An aspartate near the end of a helix stands out on this face of the target, a bacterial polymerase beta nucleotidyltransferase domain-containing protein. On one side of it lies a loop bearing methionine and proline; on the other, the helix runs beside a strand, mixing acidic and hydrophobic side chains.

Target sequence: MKVEDKKNGLTDQTIKKIQKVFENNRKIESVYLYGSRAKGNYRNGSDIDLTIKNSNVSYSDILKIETELDDLMTPYTIDLSIFEKIENDQLIAHINQLDVEFYKKEGN

The binder is a nanobody (VHH), starting as: QWQLVESGGGLVQAGGSLRLSCTASGFTGIYGRSGWYRQTAGNEREWVAFINSNGNTNYADSVKGRFTISRDNAKNTVYLQMNSLKPEDTAVYYCATKVRPRGVLPPSPRYWGQGTPVTVSS

Co-folded model of the target and the binder:
């Protein structure tokens, strides 16, 4: 399921701004939405919970992405994680079951 | 030793003011945004305000125009000035800040203080 096709409380403009940050880093293969916005029980200040998946990014890449996301000045806190480093099995299953694709590199 | 400590809460009459402080102490650097959140019993924590690494700010609609977030980088402290307080502002207030202690790898973790209670009486 693509993020544009699920009600998540974000405007298309906000989604596109965030997607552009990931598009500008060519090592990013995919990013998934989870948490309340993926479940549909979000509130007006809810975080945007994102996880980078199947991507060969360095730690310097992650720092640059965090800075660029912060600079967007969205009214939301964007919480970034690396999917392959998540240890909570219930969370891993939740992310895979919801399958809410926030970004996928062109040609994947 | 790393600590994030809130202070400045208390009891105040409606229409009054309080200034909350959140001080990061120990071997620290603040990276990314800092924010204030609040929680009432039995409810989920709600976002109140943030200040990003560049000093730009944003607020929840319920507090806009009444609350001001600021940061003093020399003191490693984030403030929340709360004016025109209402009974519905009663909550435990938490600060959260992204810090990366030396040697901790990104993504930068977000740390929380222990909370400071605020009660606004009518």
């Amino acid at each position: 399921m693509k993020v544009e096709d699920k009600k998540n409380g974000l405007t298309d403009q906000t989604i596109k701004k965030i997607q552009k940050v990931f598009e500008n880093n060519r090592k990013i293969e995919s990013v998934y939405l989870y948490g309340s916005r993926a479940k549909g029980n979000y509130r007006n200040g809810s975080d945007i919970d994102l996880t980078i998946k199947n991507s060969n990014v360095s730690y310097s890449d992650i720092l640059k992405i965090e800075t660029e996301l912060d600079d967007l000045m969205t009214p939301y806190t964007i919480d970034l994680s690396i999917f392959e480093k998540i240890e909570n099995d219930q969370l891993i299953a939740h992310i895979n079951q919801l399958d809410v694709e926030f970004y996928k590199k062109e040609g994947n | 030793q790393w600590q994030l400590v809130e202070s400045g809460g208390g009891l105040v009459q409606a229409g009054g003011s309080l200034r909350l402080s959140c001080t990061a102490s120990g071997f620290t650097g603040i990276y990314g945004r800092s924010g204030w959140y609040r929680q009432t019993a039995g409810n989920e924590r709600e976002w109140v305000a943030f200040i990003n690494s560049n000093g730009n700010t944003n607020y929840a609609d319920s507090v806009k125009g009444r609350f001001t977030i600021s940061r003093d980088n020399a003191k490693n402290t984030v403030y929340l000035q709360m004016n025109s307080l209402k009974p519905e502002d009663t909550a435990v207030y938490y600060c959260a800040t992204k810090v990366r202690p030396r040697g901790v790898l990104p993504p930068s973790p977000r740390y929380w203080g222990q909370g400071t209670p605020v009660t606004v009486s009518s």

Residues are numbered sequentially along each chain, not by an antibody scheme. Every structure and every effect on binding here is computed, not measured. Each step tests swaps in the binder against the baseline, the best design so far.

At the start, that aspartate, target Asp70, forms a salt bridge with Arg33 of the binder's CDR1. CDR2 covers target Met73, while CDR3 reaches toward target Tyr59 and Ile82.

## Step 1: Positions 56 and 100

Asn56 to Arg in CDR2, with Arg100 to Ile in CDR3, comes out ahead in the prediction and becomes the baseline. Arg56 rests on target Met73, as the asparagine does, and adds a salt bridge to target Asp71. Neither residue at position 100 holds a steady contact in this pose. The new charge pair suits an acidic surface, but the gain cannot be assigned to either swap.

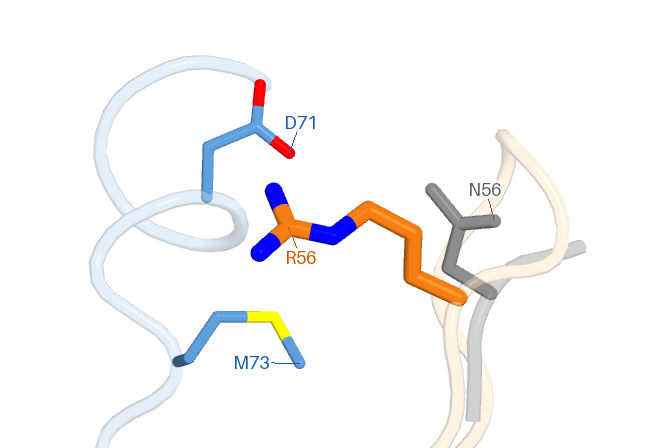
Asn56 to Arg, with the old binder overlaid on the new pose, the old side chain gray, the new orange, and target Asp71 and Met73 blue. Only one of the repeated predictions is pictured each time, with dashes for its possible hydrogen bonds; some don't hold up in repeat predictions, and the text doesn't count them.

## Step 2: Positions 33, 56 and 98

With Arg33 to Ile, Arg56 to Lys and Lys98 to Val, one in each CDR, predicted affinity decreases sharply. The variant cannot be placed reliably and is dropped. In the baseline, Arg33 pairs with target Asp70 and hydrogen-bonds to the backbone of target Asp70, Thr74 and Tyr76, while Lys98 pairs with target Glu66. Hydrocarbon side chains can make none of these bonds, a likely reason for the loss.

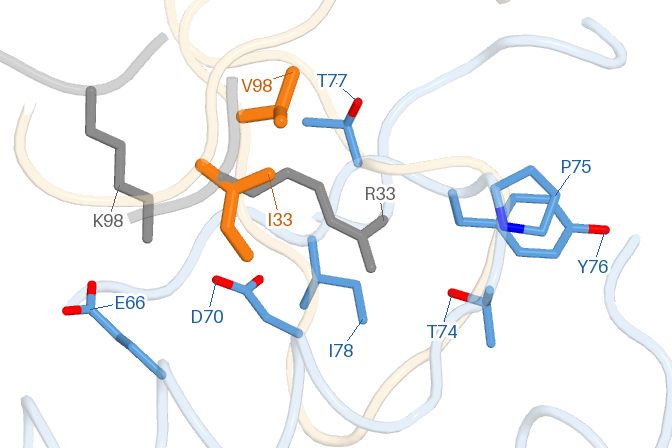
Arg33 to Ile and Lys98 to Val, overlaid on the earlier pose near target Glu66, Asp70, Thr74 and Tyr76.

## Step 3: Position 31

Tyr31 to Arg in CDR1 is predicted to destabilize the complex, so the tyrosine stays. Tyr31 only grazes target Glu66, and the arginine finds no lasting partner. Small gains and losses elsewhere do not explain the result, but a nearby acid evidently does not guarantee a salt bridge.

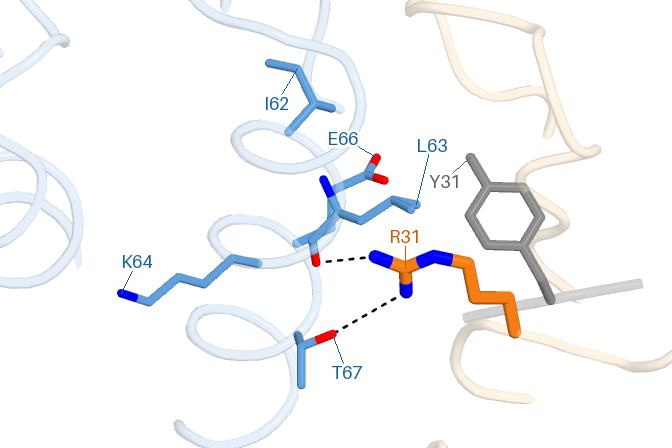
Tyr31 to Arg beside target Leu63, Glu66 and Thr67.

## Step 4: Positions 33, 105 and 110

Arg33 to Asn, Leu105 to Ile and Arg110 to Thr together come out far behind in the prediction and are discarded. No dependable pose emerges. In the baseline's CDR3, Leu105 lies against target Tyr59, and Arg110 forms salt bridges with target Asp47 and Asp79. The two short polar replacements probably lack the reach and charge of the arginines, though the individual effects are unresolved.

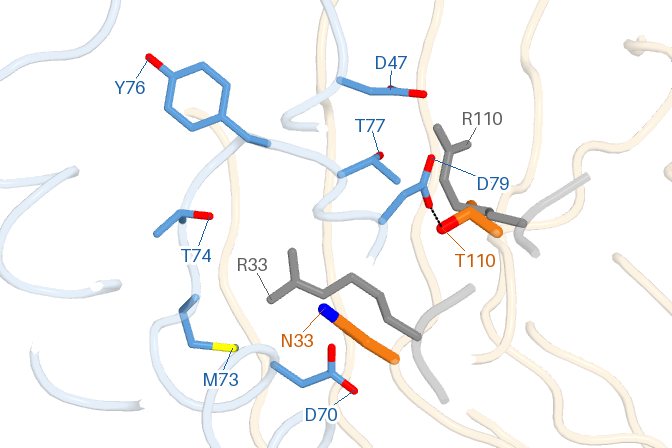
Arg33 to Asn and Arg110 to Thr, with target Asp47, Asp70, Thr77 and Asp79.

## Step 5: Position 106

On swapping Pro106 to Gly in CDR3, the modelled interface improves, giving a new baseline. The proline sits against target Tyr59, whereas the glycine just brushes target Leu80 and Ser81. Its neighbour Leu105 gains a backbone-to-backbone hydrogen bond with target Ile82 and packs against both that residue and target Lys85.

Glycine's flexibility probably lets the loop settle along the target strand. This appears to outweigh losing the bonds from binder Tyr37 to target Thr77 and from binder Lys98 to target Glu66.

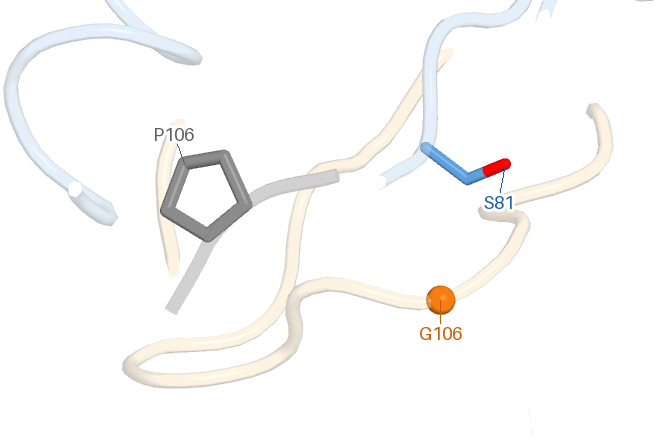
Pro106 to Gly near target Ser81, with the old binder overlaid on the new pose.

## Step 6: Position 108

Ser108 to Pro in CDR3 leaves predicted affinity about level and is not kept. The serine's backbone hydrogen bond to target Asp79 gives way to proline packing against target Leu63, and the pose shifts. Binder Lys98 regains target Glu66, but binder Leu105 loses target Tyr59 and Ile82. The exchanges seem to cancel.

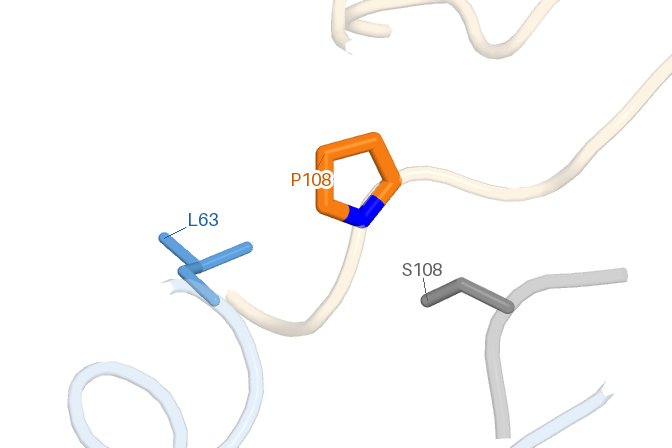
Ser108 to Pro near target Leu63, with the old binder overlaid on the new pose.

## Step 7: Positions 100, 102 and 105

Ile100 to Arg, Arg102 to Glu and Leu105 to Thr, all in CDR3, are predicted to stabilize the complex and enter the baseline. Where Ile100 has no stable partner, Arg100 lies across target Tyr59 and Leu63, pairs with target Glu66 and hydrogen-bonds to the backbone of target Leu80. Position 102 stays peripheral. Thr105 keeps its contacts with target Tyr59 and Ile82 but loses Lys85.

Arginine's long stem and charged tip suit this mixed patch, making it a plausible contributor, although it is not tested alone. The same residue lacks steady contacts in the starting design, so its value may depend on the loop's shape.

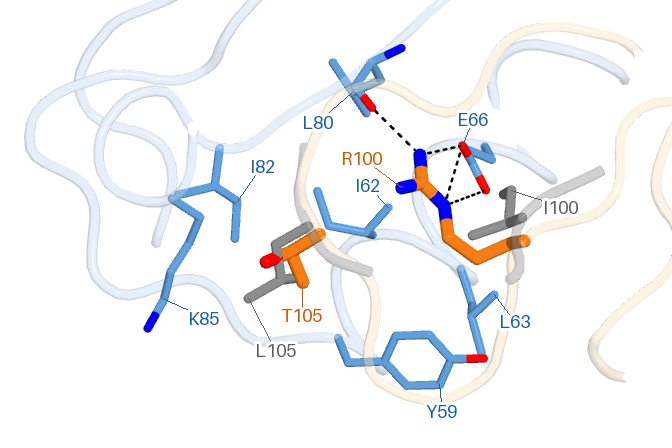
Leu105 to Thr and Ile100 to Arg, with target Tyr59, Leu63, Glu66, Leu80 and Ile82.

## Step 8: Position 56

With Arg56 to Asn, the modelled interface holds about steady, and the baseline keeps its arginine. The asparagine retains the packing against target Met73 but gives up the bonds to target Asp71. That salt bridge therefore seems to add little here, perhaps because water competes for both charges.

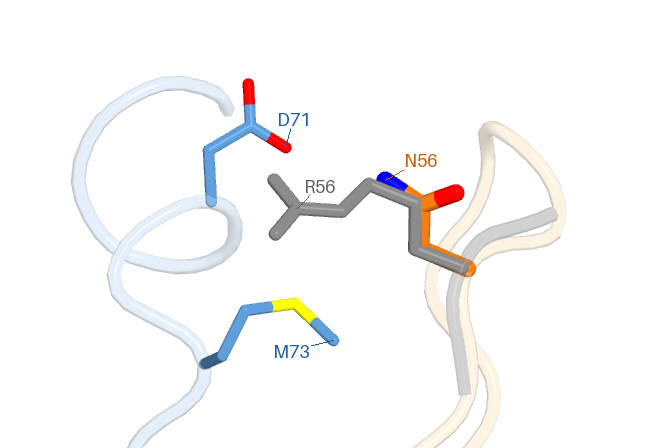
Arg56 to Asn beside target Asp71 and Met73.

## Step 9: Positions 102, 105 and 108

Glu102 to Tyr, Thr105 to Leu and Ser108 to Pro come out roughly even in the prediction and are not adopted. Leu105 adds packing against target Ile62 and Lys85, Pro108 forfeits the hydrogen bond to target Asp79, and Tyr102 stays at the rim. Extra hydrophobic contact may offset the lost bond, or each swap may matter little.

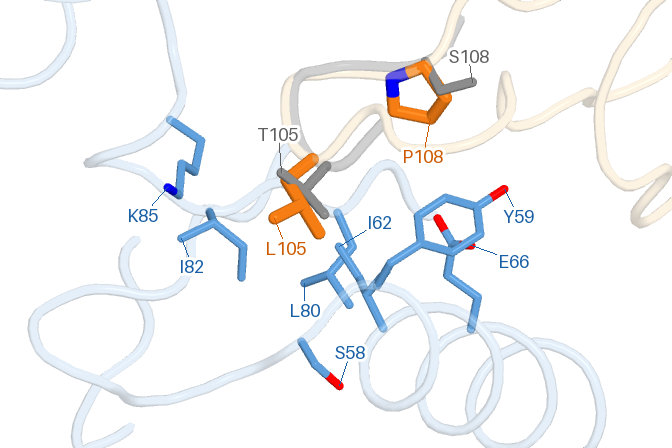
Thr105 to Leu and Ser108 to Pro, with target Tyr59, Ile62, Glu66, Ile82 and Lys85.

## Step 10: Position 58

After the swap of Asn58 to Val in CDR2, predicted affinity decreases, and the baseline stands. Asn58 hydrogen-bonds to the backbone of target Met73. Valine can only lean against that residue, and binder Phe50 loses its own contact with it. The position appears to need a polar partner for the backbone, however hydrophobic the methionine side chain is.

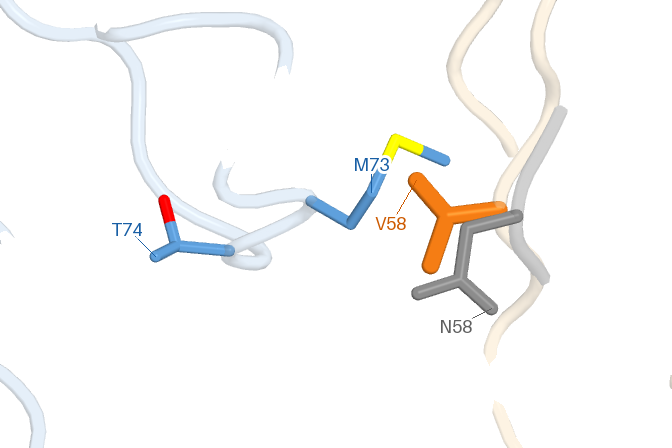
Asn58 to Val beside target Met73 and Thr74.

## Step 11: Position 102

Glu102 to Tyr, now alone, makes no appreciable difference to predicted affinity and is set aside. Both side chains merely skim target Tyr59, which probably explains the tolerance. Binder Arg100 gains a salt bridge to target Asp79 without evident benefit.

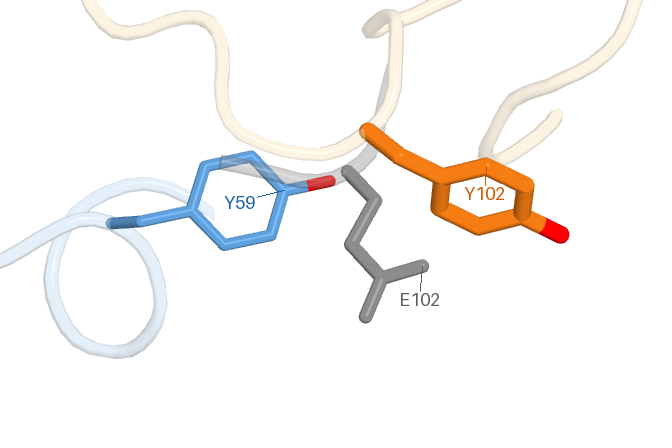
Glu102 to Tyr near target Tyr59.

## Step 12: Position 57

Thr57 to Ser in CDR2 is predicted to leave the complex about as stable as before, so threonine remains. Either residue makes only glancing contact with target Met73. Binder Arg56 and Asn58 lose their hydrogen bonds to the target backbone, which suggests that the missing bond alone does not account for the cost of Val58.

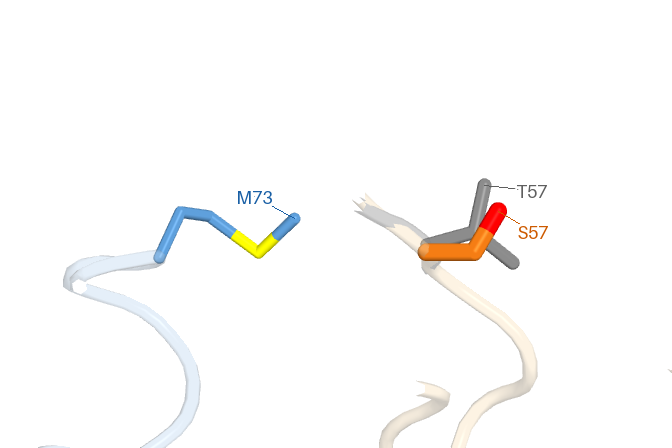
Thr57 to Ser near target Met73.

## Step 13: Positions 33, 57 and 100

With Arg33 to Tyr, Thr57 to Met and Arg100 to Tyr, the modelled interface deteriorates severely. The variant has no trustworthy pose and is dropped. Tyrosine offers bulk and a hydroxyl, but cannot replace the salt bridges to target Asp70 and Glu66. Their loss is the likeliest cause, though a role for Met57 is not excluded.

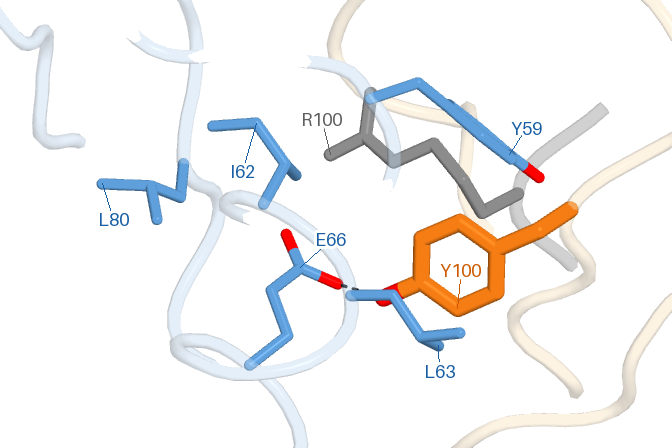
Arg100 to Tyr among target Tyr59, Leu63, Glu66 and Leu80.

## Step 14: Positions 58, 107 and 109

Asn58 to Tyr, Pro107 to Lys and Pro109 to Leu are predicted to destabilize the complex greatly, and none is kept. Tyr58 trades a hydrogen bond for packing against target Met73, which binder Phe50 again loses. Lys107 keeps target Ser81 but loses Ile86, and Leu109 finds no steady partner. Removing two prolines may also loosen CDR3.

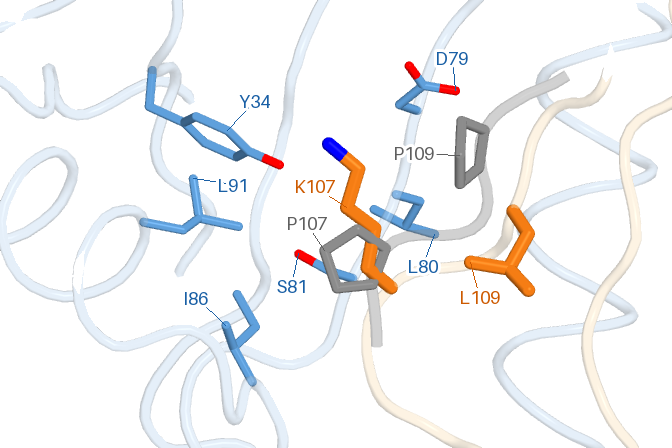
Pro107 to Lys and Pro109 to Leu, with target Asp79, Ser81 and Ile86.

## Step 15: Positions 58, 104 and 108

Asn58 to Ile, Val104 to Ser and Ser108 to Pro come out behind in the prediction, leaving the baseline unchanged. Position 104 stays marginal, and Pro108 rests against target Asp79 without the hydrogen bond. Ile58 repeats the valine pattern at target Met73, with no backbone bond and no contact from binder Phe50, making it the leading suspect.

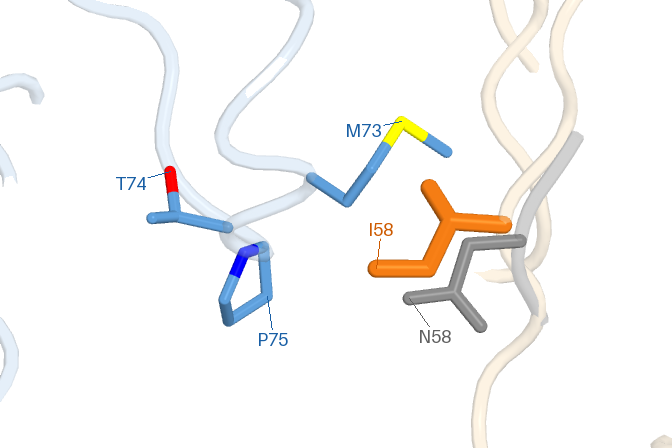
Asn58 to Ile beside target Met73, Thr74 and Pro75.

## Step 16: Position 103

Gly103 to Val in CDR3 brings a large decrease in predicted affinity and is rejected. The glycine hardly meets target Tyr59, and the valine holds no contact. Elsewhere, binder Ile30, Arg33 and Arg100 lose packing against target Leu63, Asp70 and Tyr59, respectively. The loop probably needs a backbone shape that a branched residue adopts poorly.

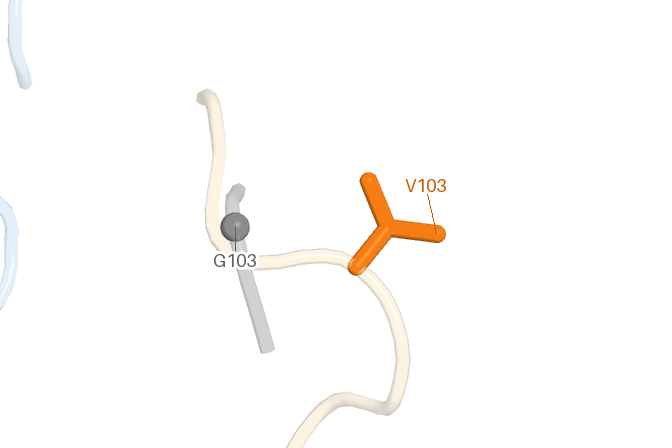
Gly103 to Val, with the old binder overlaid on the new pose.

## What the predictions favor

The best design is that of step 7, far ahead of the start in the prediction. Its net swaps are Asn56 to Arg, Arg102 to Glu, Leu105 to Thr and Pro106 to Gly.

Its sequence is: QWQLVESGGGLVQAGGSLRLSCTASGFTGIYGRSGWYRQTAGNEREWVAFINSNGRTNYADSVKGRFTISRDNAKNTVYLQMNSLKPEDTAVYYCATKVRPEGVTGPSPRYWGQGTPVTVSS

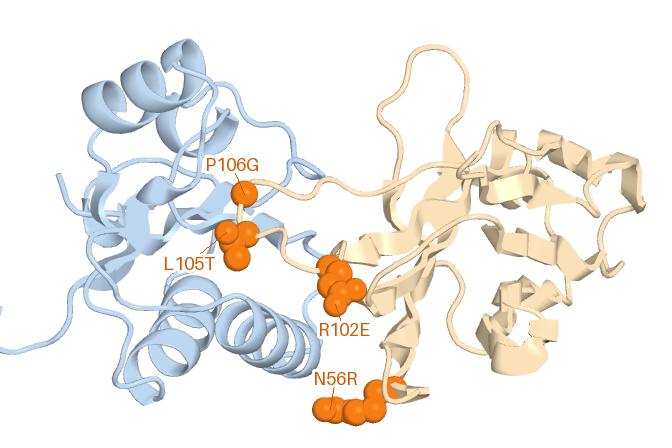
The whole final complex, with the target pale blue, the binder pale orange and the side chains that differ from the start as orange spheres.

The predictions favor long, positive binder side chains facing the target's acids: Arg33 at Asp70, Arg100 at Glu66 and Arg110 at Asp47, although each is varied only alongside other swaps. Around target Met73, they favor the binder's aromatic Phe50 and small, polar Asn58. In CDR3 they favor glycine at 103 and 106, with the backbone at 105 and 108 bonding to the target strand. Binder positions 56, 57 and 102 tolerate the single swaps tried.

The changes to avoid, on these predictions, are removing the charge at 33, placing a hydrophobic or aromatic residue at 58, putting a branched side chain at 103 and, less certainly, replacing the prolines at 107 and 109.